Fitting a nanobody to isonitrile hydratase

A surface that mixes greasy side chains with charged ones poses a chemical problem: a binder must shield the first kind from water without leaving the second kind stranded. The site on bacterial isonitrile hydratase is such a surface, with methionine, phenylalanine, leucine and isoleucine alongside arginine and aspartate. The binder here is a nanobody. All structures are computer models, and all effects on binding are predictions drawn from them, not measurements.

Target sequence: MRIAFLLFPALTQLDLTGPAQVLARLGGDARLDLVWRSLDPVMTDAGFAILPTATFDDVKAADLLCIPGGIGVNAVIADDDAMTWVERVGTDASWVTSVCTGSLILGAAGLLRGHRATSHWAWREMLPLFGAIPTAERVVVDRNRVTGGGVTAGIDFALSLTALLRGEDHARAVQLSMEYDPAPPFDAGSPSRAGKALVADFQARMARLAPGREEELRALASKRGFAAL

Starting nanobody: QVQLQESGGGLVQPGGSLRLSCTASESGVKFKYAGWYRQISGKERELVARIIAGSGSTDYSDSVKGRFTITRDNTKNTVYLQMNSLKRGDTAVYYCNAILSEDYIKFEIWGQGTQVTVSS

Structure prediction before any mutation:
């Protein structure tokens, strides 16, 4: 079983490394590849790089495709080589998956039309640009599309995926082996729990610091032949 | 809106030196990662040098190794590219690119570009 993660500049590294840590424990013949156009180091949003294990030319098919998110998502959607690879691998994969804003890349590749899907809470409502049905759950399973919410949800997502691939007993053993029993010190992990003031502050900062990202995404969707909403 | 303010470009003779600087326009943002890219006329934009703000680790394209040095000054919120032993082939528009943070928010930004011309 080949598991292919798209690795791209400015990804949120935990969107990839969280699920990869879980899926590395599938056992059997499972293999993880971190795939980019070259083997050069890829800079993450956390200020360190990750080395790809394979290139687009090395990986022409996979059994499971996983797309992480991050501030580099729009650049990936604008990258014809990357999108051609995502489309090719995703069309034939047994499982088509994402974490965080990685679902927007899947959507732009035409892989989420008519599917229930989720994303990071701040971007989930952009999924309809690509014909996807936004679903406010931490992990959404719709046929062979499995999408996780923001960042840390990638661990939950990967444990759910482990259960689908190897059964619940195996997934529970992996969960125990990782000591995945979270006890967050605060209760601000979602918009409804964080309260209106914190959510509004987050949204206002994003609008000031990264203006035009939504408009850029809409333009990219139009260029790829998706209808305006 | 945050901007990257680039300076230090200009006309220089072969073998000369220039120092480019890139400063984030707001004091509340910090570099997490910065790099210099260049676009030689008729070519695609290419990486020149990059620096990770935390570790200080640097990386250079082969064409500039040993001649160019990227550094940072966190107190001035500025990244520098020292360009020594300049060649005609270094003539390009140089762009600063960065991942910036304001507390827990991260975002990517590009400078407007500064022209470097190496000619006699």
């Amino acid at each position: 079983m080949r598991i292919a993660f798209l690795l791209f500049p400015a990804l949120t590294q935990l969107d990839l490394t969280g699920p990869a840590q879980v899926l590395a424990r599938l056992g059997g013949d499972a293999r993880l590849d971190l795939v980019w156009r070259s083997l050069d180091p890829v800079m993450t949003d956390a200020g360190f790089a990750i080395l790809p294990t394979a290139t687009f030319d090395d990986v022409k098919a996979a059994d499971l495709l996983c797309i992480p998110g991050g501030i580099g998502v729009n650049a990936v959607i604008a990258d014809d080589d990357a999108m051609t690879w995502v489309e090719r691998v995703g069309t034939d994969a047994s499982w088509v998956t994402s974490v965080c804003t990685g679902s927007l890349i899947l959507g732009a590749a035409g892989l989420l039309r008519g599917h229930r899907a989720t994303s990071h809470w701040a971007w989930r409502e952009m999924l309809p640009l690509f014909g996807a049905i936004p679903t406010a759950e931490r992990v959404v399973v719709d046929r062979n599309r499995v999408t996780g919410g923001g960042v840390t949800a990638g661990i939950d997502f990967a444990l759910s995926l482990t259960a689908l691939l190897r059964g619940e007993d195996h997934a529970r053993a992996v969960q125990l082996s990782m000591e995945y029993d979270p006890a967050p010190p605060f209760d601000a992990g979602s918009p409804s729990r964080a309260g209106k003031a914190l959510v509004a502050d987050f949204q206002a900062r994003m609008a000031r610091l990264a203006p035009g990202r939504e408009e850029e995404l809409r333009a990219l969707a139009s260029k790829r032949g998706f209808a305006a909403l | 809106q945050v901007q990257l303010q680039e300076s230090g470009g200009g006309l220089v003779q072969p073998g000369g030196s220039l120092r480019l600087s890139c400063t984030a326009s707001e004091s509340g943002v910090k570099f997490k990662y910065a790099g210099w890219y260049r676009q030689i006329s008729g070519k695609e934009r290419e990486l020149v040098a990059r620096i990770i703000a935390g570790s200080g680790s640097t990386d250079y394209s082969d064409s500039v190794k040993g001649r160019f040095t990227i550094t940072r000054d966190n107190t001035k919120n500025t990244v520098y590219l020292q360009m020594n032993s300049l060649k005609r082939g270094d003539t390009a528009v140089y762009y600063c690119n960065a991942i910036l943070s304001e507390d827990y928010i991260k975002f990517e930004i590009w400078g407007q570009g500064t022209q470097v011309t190496v000619s006699s």

Residues are numbered sequentially along each chain, not by an antibody scheme. The starting design, which the modelling cannot place on the target with confidence, is the first running best.

1. The binder bearing A34I, in CDR1, is predicted to underperform the running best. The substitution swaps a methyl group for a bulky, branched side chain. Neither version has a reliable position on the target, so contacts cannot explain the loss. A34 stays.

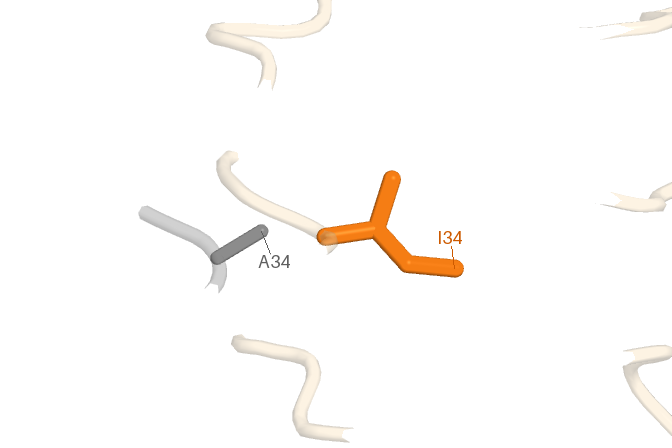
A34I, with no target residue near enough to draw; close-ups show the old side chain in gray, the new in orange and any target residues in blue. Dashes in these pictures mark polar contacts in a single prediction; only those that persist from model to model count as bonds in the text.

2. The likely effect of I52H, in CDR2, is that predicted binding gets weaker. A hydrophobic side chain gives way to a polar ring, and the binding mode remains uncertain. Position 52 may prefer a nonpolar residue, although this pair offers no trustworthy contacts to show why. I52 is retained.

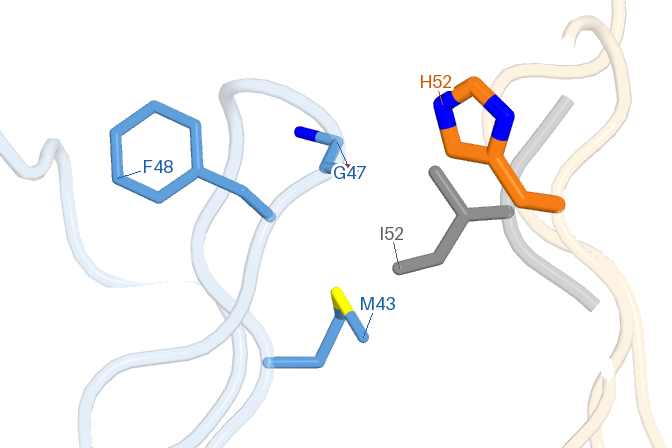
I52H with target residues M43, G47 and F48.

3. Computed affinity for the target after F107E, in CDR3, is reduced. Glutamate puts a negative charge in place of an aromatic ring, which would be costly at a position that has to be buried. With neither version docked convincingly, that is only an inference. The mutant is set aside.

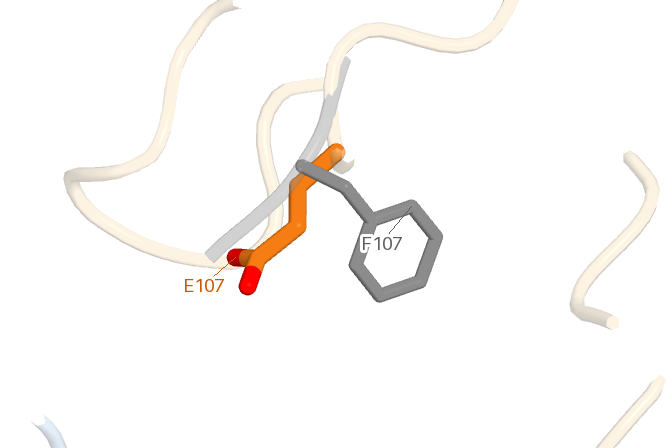
F107E, with the old binder laid onto the new pose and no target residue close enough to draw.

4. With D103G, in CDR3, the binder is expected to bind the target much as before. Glycine removes a charge and frees the backbone, and it makes no consistent contact with the target. There is no dependable model of the aspartate for comparison. The starting design remains the running best.

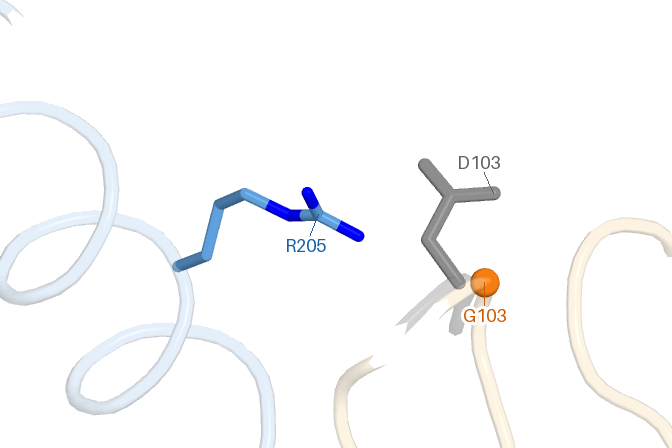
D103G with target residue R205.

5. For I105D, in CDR3, modelled binding deteriorates relative to the running best. Neither version has a settled placement, so no particular contact can be blamed. As at position 107, an acid replaces a hydrophobic residue, which suggests that this loop needs its nonpolar surface. The substitution is dropped.

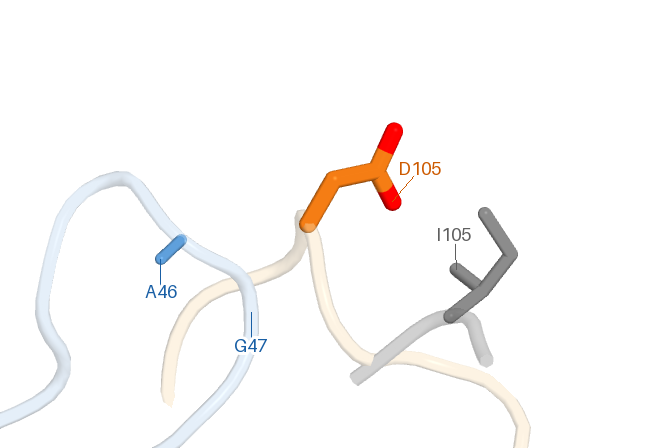
I105D, with the old binder laid onto the new pose, and target residues A46 and G47.

6. The binder bearing K32V, in CDR1, outperforms the running best by a wide margin in the prediction. With lysine the nanobody has no reliable placement; with valine it has one, in which V32 just grazes target D45, A46 and G47. Such light contact hardly accounts for so large a gain. More plausibly, the long, charged lysine hinders close approach to this stretch, despite the nearby aspartate, while compact valine allows it. This mutant becomes the running best.

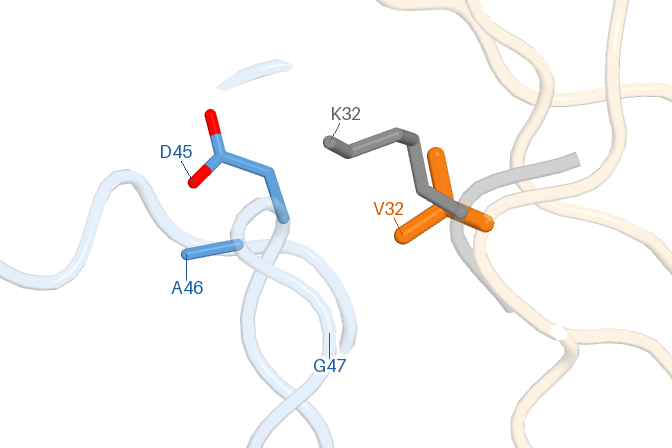
K32V with target residues D45, A46 and G47.

7. The likely effect of D103E is that modelled binding gets neither stronger nor weaker. In the running best, binder D103 forms a salt bridge with R205 on a target helix, and glutamate forms the same bridge. The flexible arginine presumably accommodates either length of acid, so the extra methylene adds nothing. The running best is unchanged.

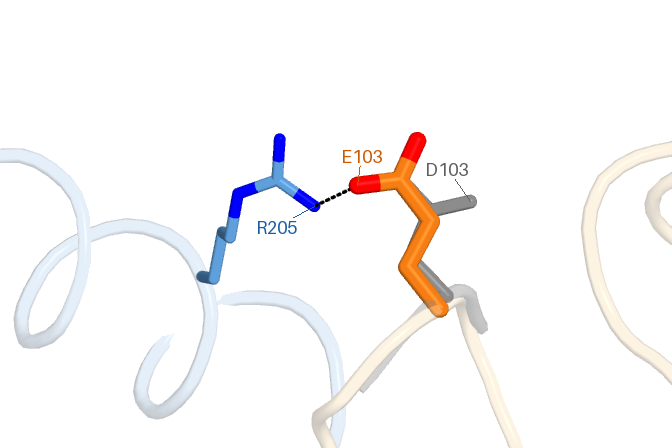
D103E with target residue R205.

8. Predicted affinity after K106N, in CDR3, is reduced. The lysine only brushes target D45 and I71, whereas asparagine makes a hydrogen bond to the backbone of D45, so the contacts alone do not explain the result. Perhaps a positive charge near that aspartate is worth more than the new bond, which must replace bonds to water. K106 is kept.

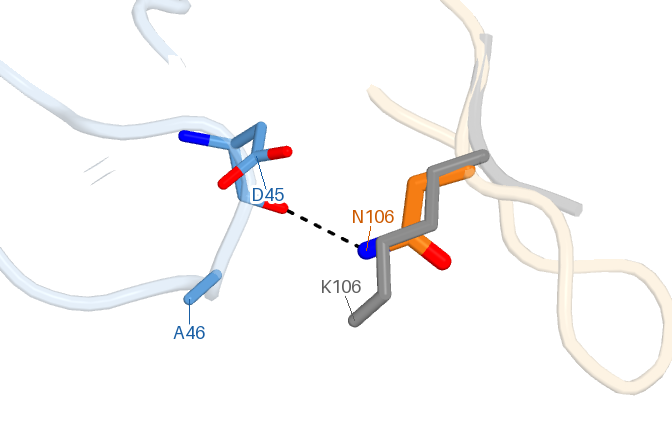
K106N with target residues D45 and A46.

9. With I105F, the binder is predicted to hold the target more avidly. Isoleucine already rests against R205, M206 and L209 of the target helix. Phenylalanine keeps these partners and also reaches target F202. The larger ring probably covers this mostly nonpolar face more fully, a reading consistent with the poor showing of aspartate at the same position. The running best is now K32V/I105F.

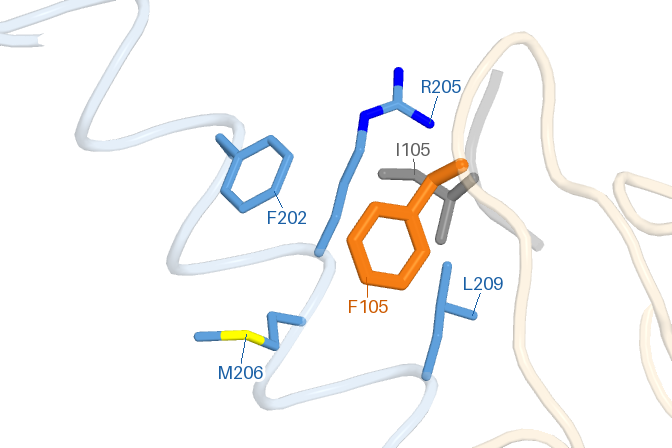
I105F with target residues F202, R205, M206 and L209.

10. For D59E, in CDR2, computed binding persists essentially unchanged relative to the running best. Neither acid has a lasting contact with the target. The substitution preserves the charge and does not engage the interface, which probably explains its lack of effect. It is not carried forward.

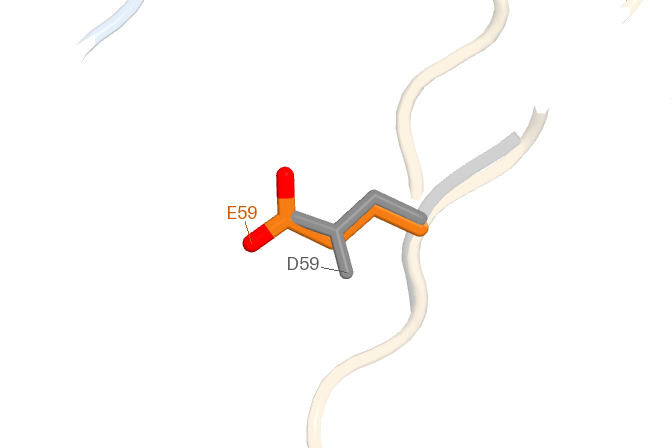
D59E, with no target residue close enough to draw.

11. The binder bearing F107I is predicted to underperform the running best. Both side chains lie against target L209, but elsewhere binder Y33 loses its hydrogen bond to the backbone of target T44. The ring may help seat the nanobody so that CDR1 can make that bond. Since both glutamate and isoleucine fall short here, size or shape seems to matter as well as hydrophobicity. F107 stays.

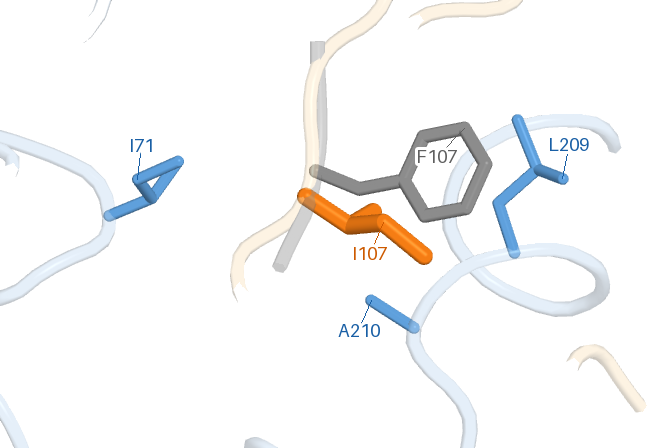
F107I with target residues I71, L209 and A210.

12. The expected effect of E108M, in CDR3, is weaker binding. Methionine sits against target I71, as glutamate does, and binder I99 gains contact with target A10. However, binder Y33 loses both its hydrogen bond to the T44 backbone and its packing against target G47. The new nonpolar contact apparently cannot repay the disturbance at Y33. The mutant is discarded.

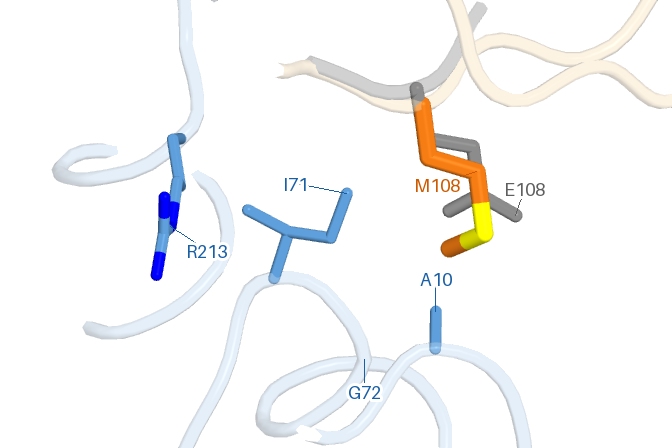
E108M with target residues A10, I71, G72 and R213.

13. Computed affinity after D103S is improved. Aspartate forms a salt bridge with target R205, while serine scarcely meets that residue, so the gain is not evident from the contacts. One possibility is that an acid here costs as much as it earns, through desolvation or repulsion from neighbouring binder E102. That would fit the tie with glutamate. Glycine also removes the charge, without benefit, but it is more flexible and its test comes in a design with no settled placement. D103S joins K32V/I105F in the running best.

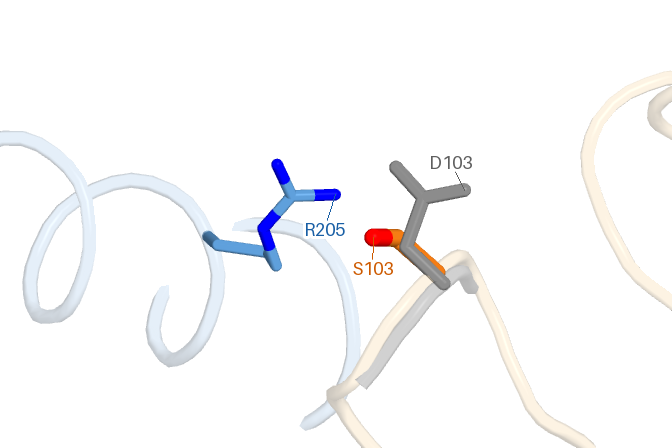
D103S with target residue R205.

14. With E108M, now on the background containing S103, the binder is expected to hold the target less avidly. Methionine packs against target I71, which glutamate here only skims, and binder I99 again gains target A10. Binder Y33 once more loses its hold on target T44 and G47, and binder R50 also parts from target M43. The repeated pattern suggests that tighter packing at I71 comes at the expense of more valuable contacts nearby. E108 is retained.

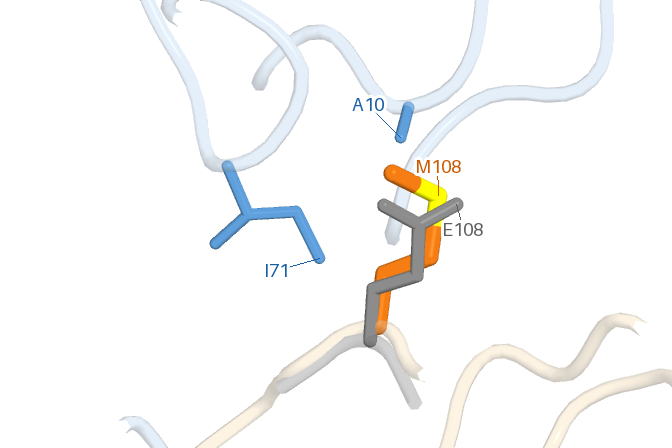
E108M with target residues A10 and I71.

The best design overall is K32V/D103S/I105F. It is predicted to bind far better than the starting nanobody, and its modelled interface carries moderate confidence.

Final nanobody: QVQLQESGGGLVQPGGSLRLSCTASESGVKFVYAGWYRQISGKERELVARIIAGSGSTDYSDSVKGRFTITRDNTKNTVYLQMNSLKRGDTAVYYCNAILSESYFKFEIWGQGTQVTVSS

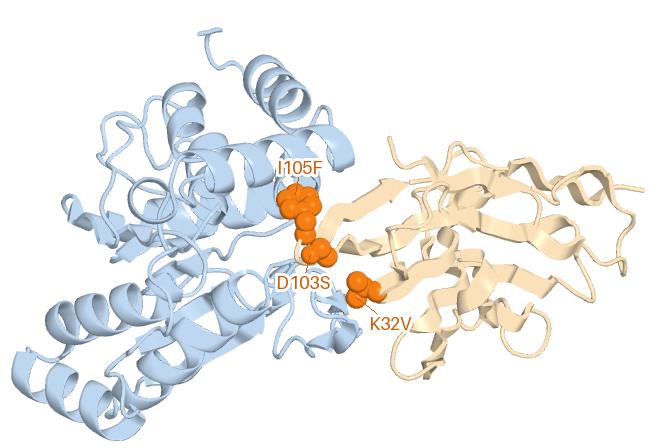
The whole final complex, with the target in pale blue, the binder in pale orange and the side chains of K32V/D103S/I105F as orange spheres.

What does this target want from a binder? Against its helix, the predictions favor aromatic side chains in CDR3. Binder F105 covers target F202, R205, M206 and L209, binder F107 adds to the cover of L209, and binder Y104 lies against F202 and R205 while hydrogen bonding to the arginine. Binder E102 supplies salt bridges to target R205 and R208, and beside it a small, neutral serine is preferred at position 103.

Along target residues 43 to 47, the predictions favor a compact, uncharged residue at binder position 32 and an undisturbed Y33, which packs against M43 and G47 and bonds to the T44 backbone. Binder R50 and I52 also cover M43, and in the final model binder K106 bonds to the D45 backbone. Binder I99 on target I71 and binder Q1 on target P211 complete the interface.

The predictions argue against lysine at binder position 32, isoleucine at 34, histidine at 52, asparagine at 106, acids at 105 or 107, and giving up the ring at 107. They also disfavor extra nonpolar packing, such as methionine at 108, when it comes with the loss of the Y33 contacts.